Editing a minibinder against a ribonuclease P protein

The target is the ribonuclease P protein component from Flavobacteriales.

Target sequence: MKLTFGKNEKLKSRKAFDELFSDGKTFVSHPIRFVYKIKPKADYNIRVGVSVGKKKFKYAVDRNLLKRRAKEAYRLNKLLLEPNENYSVDLVMIYTSTKHQPFEVIEQSVKTLLEKLNEAIQTKKD

Starting binder sequence: VAELFKQLKKLNMDDVDEFDDFFWSVIDAYMNAEDEEELEEILKLAIKFLKKILKHKGKKASPLKLKKATKKNVRENKRELYREYFNYMN

Computed backbone of the complex, before any changes:
């Protein structure tokens, strides 16, 4: 089975961003923070966005590199999220460091956070 | 929450890591609040933080952006904080 990160898995709606940050919950494992909202099942399983602040990395090339590393870490580990028939998830991954971290460090944080997120999804009532 | 008021007073608005850490401490406190008294204190903290952000940008706080500390307004005030956070960070 291919580990993909398709167009339908990307969080793009301004409305979804507004709701996510107003209502969402968060986990942190430096250098990554998850902001997430578990929602009644819609026509998708998960939508993912990545944020790297200009205040932390002035140059676009650095921000894009870190965004790609976080997306790759998600893509390689997304099967840690077990299928759920009752819920969909909106997620933003935020890079919290002012330093370039190696991919291995970013990946371990994303793995840890995906495990926490899966537990939250599978134990959610309502 | 008392500790966060103390931290806000000393917050260096030009230090991006201090700003970022403080913002998420406020959000974490909001998410972990267990009663209405704690929520009211966090709202007071959030309003003061928003005022400090706007002063740092050289702008005056709009009366329409700073609402009373009520349960109805918690979500709206949190949304305003996120908006200013992302504006500051980007």
């Amino acid at each position: 089975m291919k580990l993909t990160f398709g167009k339908n898995e990307k969080l793009k709606s301004r409305k979804a961003f507004d709701e996510l940050f107003s209502d969402g919950k968060t986990f942190v494992s430096h250098p990554i923070r998850f902001v997430y909202k578990i929602k009644p099942k819609a026509d998708y399983n998960i939508r993912v966005g990545v944020s790297v602040g200009k205040k932390k990395f002035k140059y676009a090339v650095d921000r894009n590199l870190l965004k790609r590393r976080a997306k790759e870490a998600y893509r390689l580990n997304k099967l840690l999220l077990e299928p759920n028939e009752n819920y969909s998830v909106d997620l933003v991954m935020i890079y919290t460091s002012t330093k370039h971290q190696p991919f291995e460090v970013i990946e371990q944080s994303v793995k840890t956070l995906l495990e926490k997120l899966n537990e939250a999804i599978q134990t959610k009532k309502d | 929450v008392a500790e966060l008021f103390k931290q806000l007073k000393k917050l260096n608005m030009d230090d991006v890591d201090e700003f970022d850490d403080f913002f998420w401490s406020v959000i974490d406190a909001y998410m972990n609040a267990e009663d209405e008294e704690e929520l009211e204190e966090i709202l007071k903290l959030a309003i003061k933080f928003l005022k400090k952000i706007l002063k740092h940008k050289g702008k005056k706080a709009s009366p329409l952006k700073l609402k009373k500390a009520t349960k109805k307004n918690v979500r709206e005030n949190k949304r305003e904080l996120y908006r200013e956070y992302f504006n500051y960070m980007n």

Every structure and binding outcome here comes from prediction, and none has been measured.

The binder's Lys78 rests against the target's Ser22 and hydrogen bonds to its backbone. What does K78Y do to binding? It is predicted to reduce it, so the starting design remains the current lead. The variant cannot be placed reliably on the target. A rigid ring may be unable to reach the backbone as the flexible lysine does.

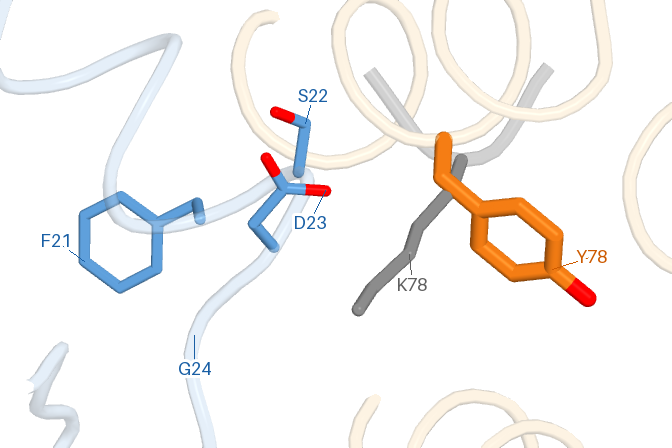
K78Y beside target Phe21, Ser22, Asp23 and Gly24, with the old side chain gray, the new one orange and target residues blue. Throughout, dashed lines are the polar contacts of just the one model drawn; the description keeps to bonds found in a majority of the models.

Tyr82, in the binder's fourth helix, lies against the target's Phe21. Is binding weaker or stronger with Y82L? Neither, by prediction, and the edit is set aside. Leucine still meets Phe21, suggesting that this contact needs no ring. Nearby, binder Lys78 gains a hydrogen bond to the target, while binder Arg79 and Asn90 lose theirs.

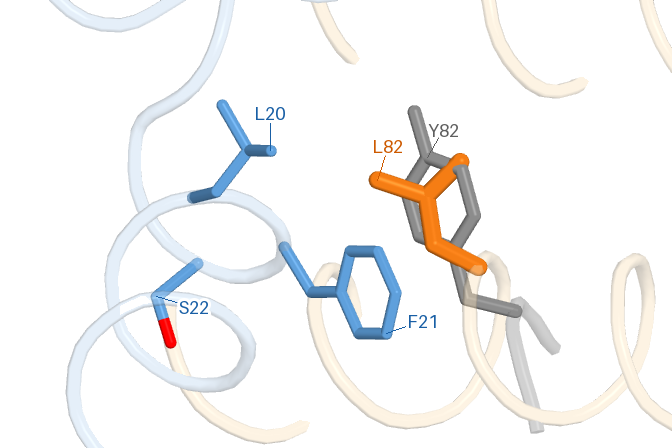
Y82L with target Leu20, Phe21 and Ser22.

Binder Val16 touches the target's Lys55 and Lys56, while binder Met89 leans on that same Lys56 and makes backbone hydrogen bonds with target Lys54 and Lys55. What should V16W+M89D do to target engagement? Engagement is predicted to be far weaker, with no dependable bound arrangement. Tryptophan may crowd this lysine loop, or aspartate may lack the nonpolar reach of methionine, but the effects cannot be separated.

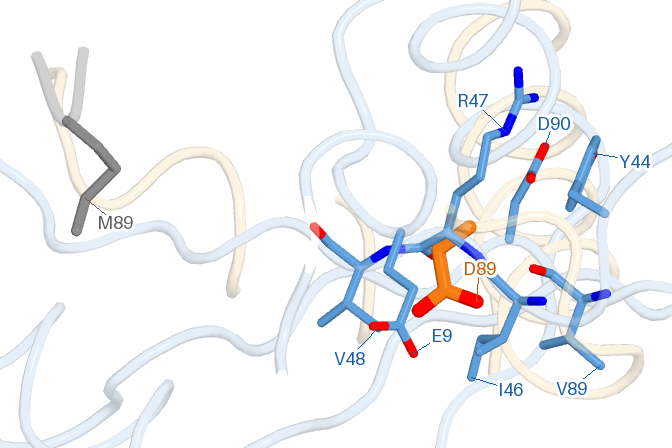
M89D, with the variant laid onto the earlier design's pose and target residues including Glu9, Tyr44 and Arg47.

Trp24, in the binder's second helix, covers the target's strand residues Arg33, Val35 and Ile94. Should W24I bind worse than the current lead? Yes, it is expected to, and its position on the target becomes uncertain. A short, branched side chain probably cannot replace a flat ring across this surface.

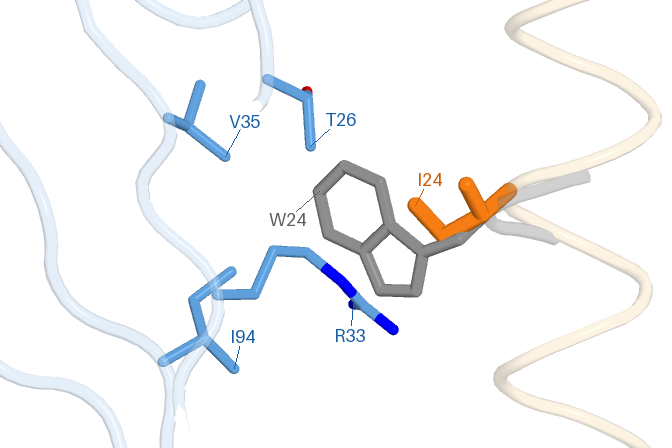
W24I with target Thr26, Arg33, Val35 and Ile94.

The binder's Arg79 hydrogen bonds to the target's Ser22. Is R79H worth making for tighter binding? Probably not, since predicted binding is about the same, and arginine stays. Histidine gives up the hydrogen bond and touches target Asp18 instead. Either the exchange is even or this position contributes little.

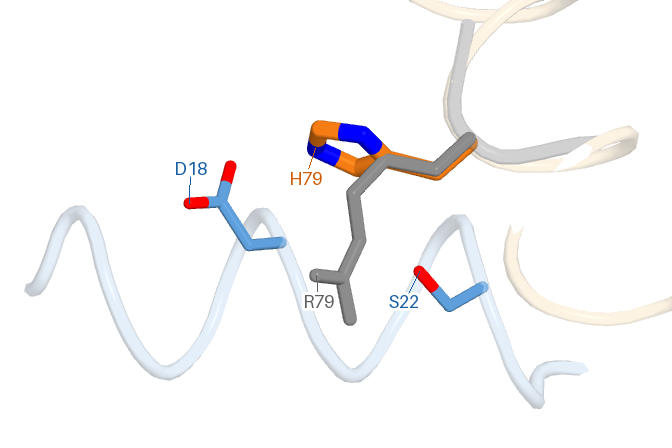
R79H with target Asp18 and Ser22.

Binder Asp20 lies against target Lys56 and forms a salt bridge with it, and binder Tyr82 meets target Phe21. How does D20E+Y82F affect binding? Predicted binding improves, and this variant becomes the current lead. Glu20 keeps the salt bridge, while Phe82 reaches target Val35 as well as Phe21. Binder Phe86 picks up target Ile94, although binder Asp17 loses its salt bridge to Lys56 and binder Arg79 trades its hydrogen bond with target Ser22 for simple contact. Removing the hydroxyl may let the ring settle into the nonpolar patch, but neither edit is tested alone.

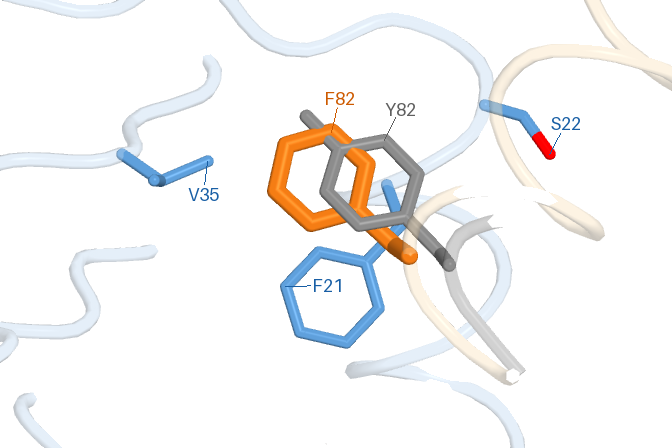
Y82F with target Phe21, Ser22 and Val35.

In the current lead, binder Lys78 only grazes the target from Phe21 to Gly24. What would you expect of K78E? Much weaker engagement is predicted, and no trustworthy complex emerges. This stretch ends a target helix, where exposed backbone carbonyls and Asp23 would plausibly welcome a positive charge and repel a negative one.

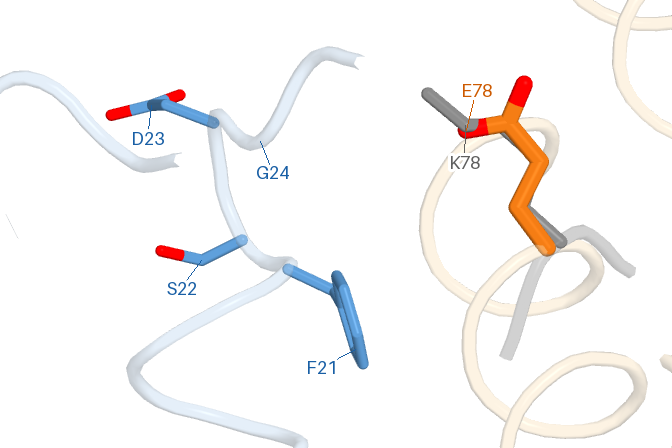
K78E with target Phe21, Ser22, Asp23 and Gly24.

K78V puts a small nonpolar side chain in place of the same lysine, at the edge of that target helix. Weaker or stronger? Far weaker in the prediction, with no settled placement. Charge reversal therefore cannot be the whole explanation at this position. Lysine's length and amino group probably both matter, however light its contact looks.

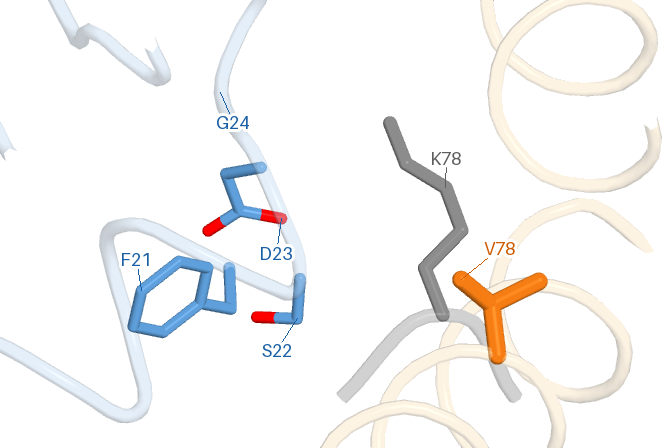
K78V with target Phe21, Ser22, Asp23 and Gly24.

Binder Arg75 sits against the target's Ser22 and forms a salt bridge with its Asp23. Should R75H fall behind the current lead? Yes, it is predicted to bind worse. Histidine still touches Ser22, but offers Asp23 a hydrogen bond in place of the salt bridge. Binder Asp17 regains target Lys56, while binder Phe86 loses target Ile94. The likely cost is the missing positive charge beside Asp23.

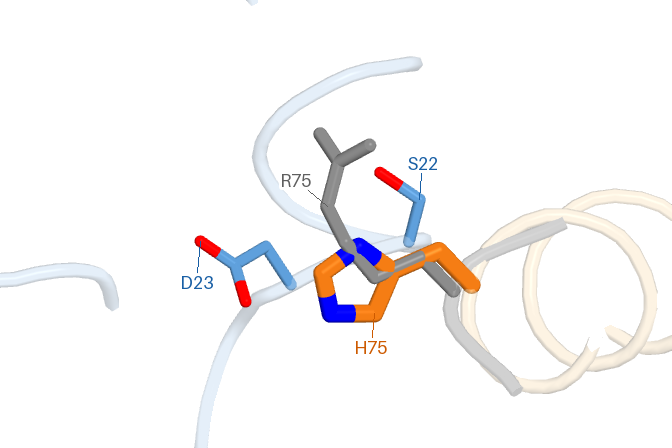
R75H with target Ser22 and Asp23.

The binder's Tyr88 lies along the target's Lys55 and hydrogen bonds to it through its own backbone. Would Y88L be worth synthesizing? No, it is expected to bind far worse, and its docking is unresolved. Leucine has the same backbone groups, so the loss probably involves the ring, which may support the lysine chain and position the binder's end.

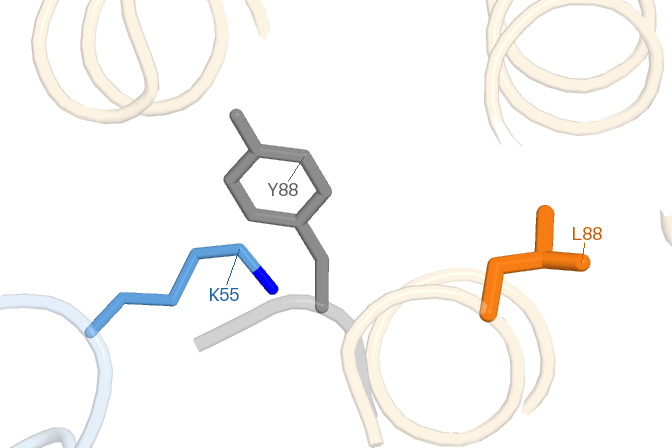
Y88L, with the variant laid onto the earlier design's pose beside target Lys55.

Return to binder Trp24, spread over target Arg33, Val35 and Ile94. What is the consequence of W24Y? Predicted binding drops sharply, leaving no reliable contacts to inspect. Being aromatic is evidently not enough here. One possibility is that the tyrosine hydroxyl lands where it has no room or no polar partner.

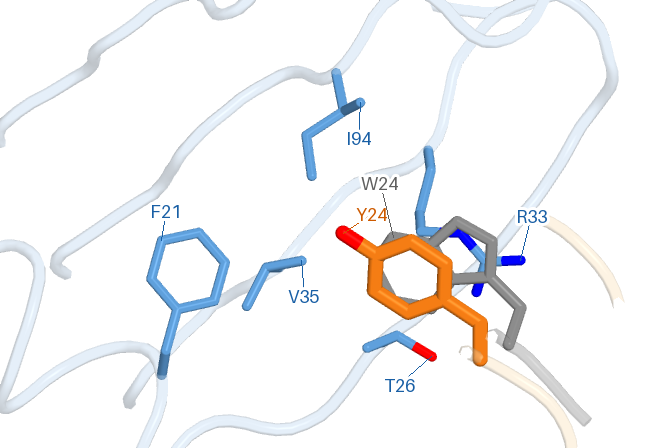
W24Y with target Phe21, Thr26, Arg33, Val35 and Ile94.

Binder Glu20 pairs with target Lys56, and binder Lys78 skims the target around Ser22. Does E20D+K78F make binding weaker or stronger? Far weaker, as computed, with no convincing bound position. Aspartate made the same salt bridge in the starting design, and other replacements of Lys78 fare poorly, so suspicion falls on K78F, though this pair cannot prove it.

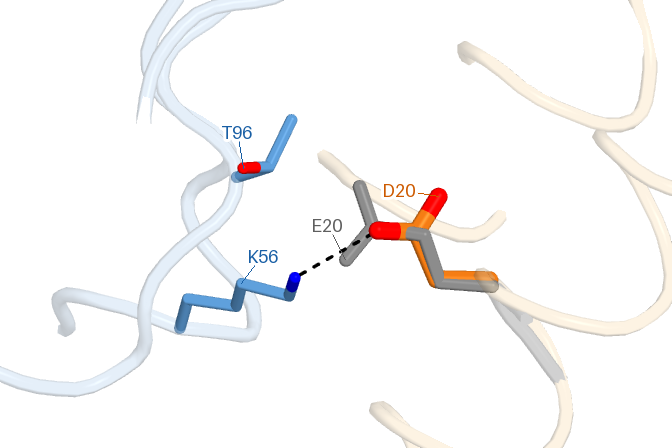
E20D with target Lys56 and Thr96.

The binder's Ile27 makes only glancing contact with the target's Thr26. What follows for engagement from I27L? It is predicted to weaken. Leucine finds no consistent partner, and binder Phe82 and Phe86 lose target Val35 and Ile94 respectively, although polar contacts from binder Asp17 and Arg79 return. The altered branching may shift how the binder's helices sit against the nonpolar patch.

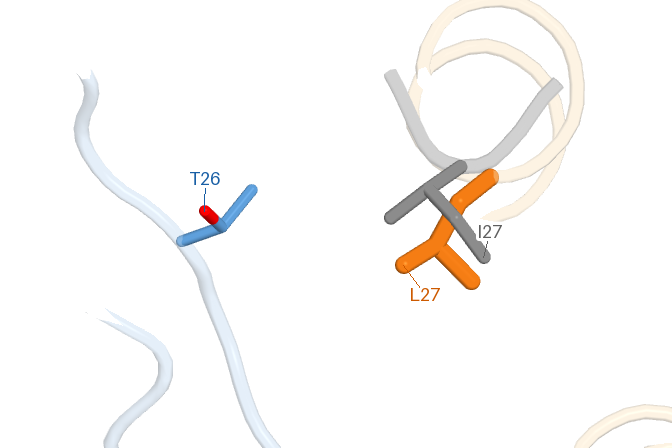
I27L with target Thr26.

E20Y replaces the binder glutamate that forms a salt bridge with target Lys56. Should this variant bind worse than the current lead? Yes, far worse by prediction, and the complex is too uncertain to read. Aspartate and glutamate both pair with that lysine, so losing the negative charge is a likely cause, perhaps compounded by the ring's bulk.

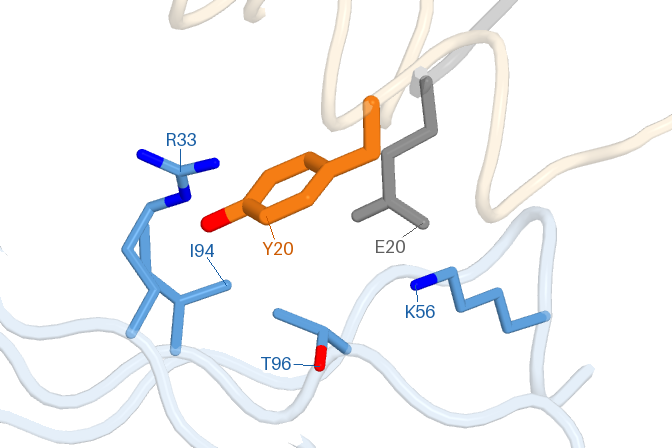
E20Y with target Arg33, Lys56, Ile94 and Thr96.

Binder Met31 rests on the target's strand residues Lys25 and Thr26. Is M31Q worth making if the aim is tighter binding? Yes, it is predicted to bind better, and it joins D20E+Y82F in the current lead. Glutamine stays against Lys25 and hydrogen bonds to the backbone of Thr26, while binder Lys78 gains a hydrogen bond to the backbone of target Gly24. The amide probably satisfies an exposed backbone group that methionine could only cover.

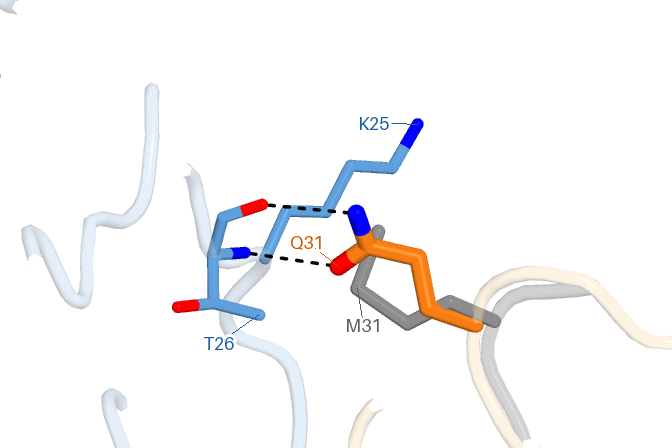
M31Q with target Lys25 and Thr26.

Binder Trp24 still spans target Arg33, Val35 and Ile94. What does W24F do to binding? It enhances predicted binding and is carried into the current lead. Phe24 keeps only Arg33, and binder Phe86 loses target Ile94, but binder Glu20 now touches target Thr96. These contacts do not readily explain the gain. Given the isoleucine and tyrosine results in earlier leads, a compact, flat ring without a hydroxyl may fit best.

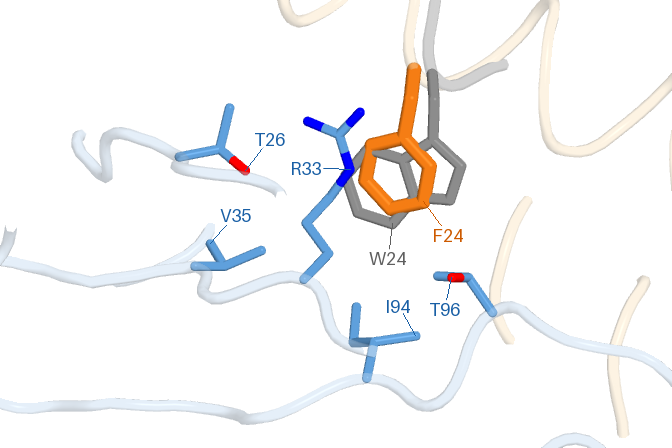
W24F with target Thr26, Arg33, Val35, Ile94 and Thr96.

Binder Met89 bonds backbone to backbone with target Lys54 and Lys55, and lies against target Lys56. Weaker or stronger with M89Q? Weaker, according to the prediction. The backbone hydrogen bonds survive, but the contact with Lys56 disappears. Methionine probably suits the hydrocarbon portion of that lysine better than a polar side chain does.

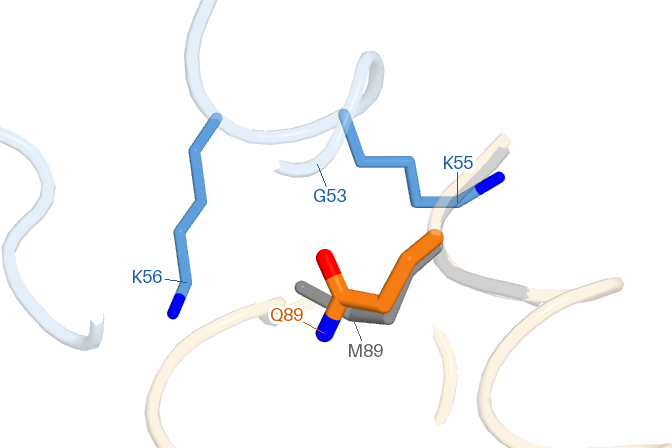
M89Q with target Gly53, Lys55 and Lys56.

The binder's Tyr85 just brushes the target's Ile94. What would Y85V mean for engagement? It is predicted to be much weaker, with no credible placement on the target. So faint a contact does not explain so large a loss. The ring may brace the binder itself, and valine is also less comfortable in a helix.

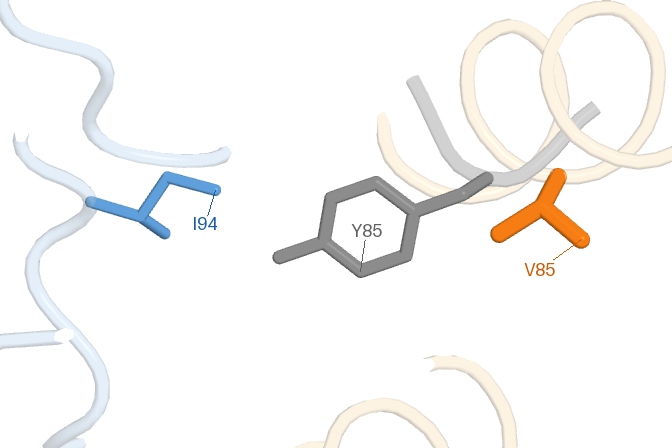
Y85V with target Ile94.

The best design overall carries D20E+W24F+M31Q+Y82F. It has a confidently modelled interface and is predicted to bind far better than the starting design.

Final binder sequence: VAELFKQLKKLNMDDVDEFEDFFFSVIDAYQNAEDEEELEEILKLAIKFLKKILKHKGKKASPLKLKKATKKNVRENKRELFREYFNYMN

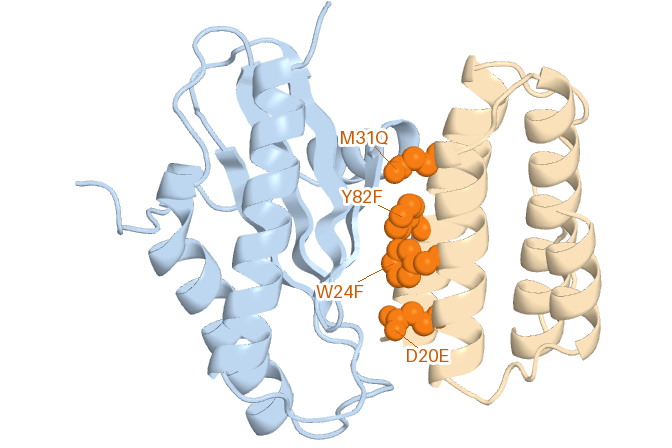
The whole final complex, with the target pale blue, the binder pale orange and side chains that differ from the start as orange spheres.

What, then, does this target want from a binder? Along the binder's second helix, the predictions favor an acid at position 20 for target Lys56, phenylalanine at 24 against target Arg33, and glutamine at 31 for the backbone of target Thr26. Binder Asp28 also forms a salt bridge with Arg33, though no edit tests it.

Along the fourth helix, they favor arginine at 75 and lysine at 78, facing the target's Asp23 and the nearby backbone. Position 82 suits a hydrophobic side chain against target Phe21, with phenylalanine also reaching target Val35, while position 79 accepts arginine or histidine. At the target's lysine loop, binder Tyr88 and Met89 appear to matter for their side chains as well as their backbone hydrogen bonds.

The predictions argue against tyrosine at binder position 20, isoleucine or tyrosine at 24, giving up the positive charges at 75 and 78, leucine at 88 and a polar residue at 89. They also favor keeping binder Ile27 and Tyr85, since a residue that hardly meets the target can still be costly to change.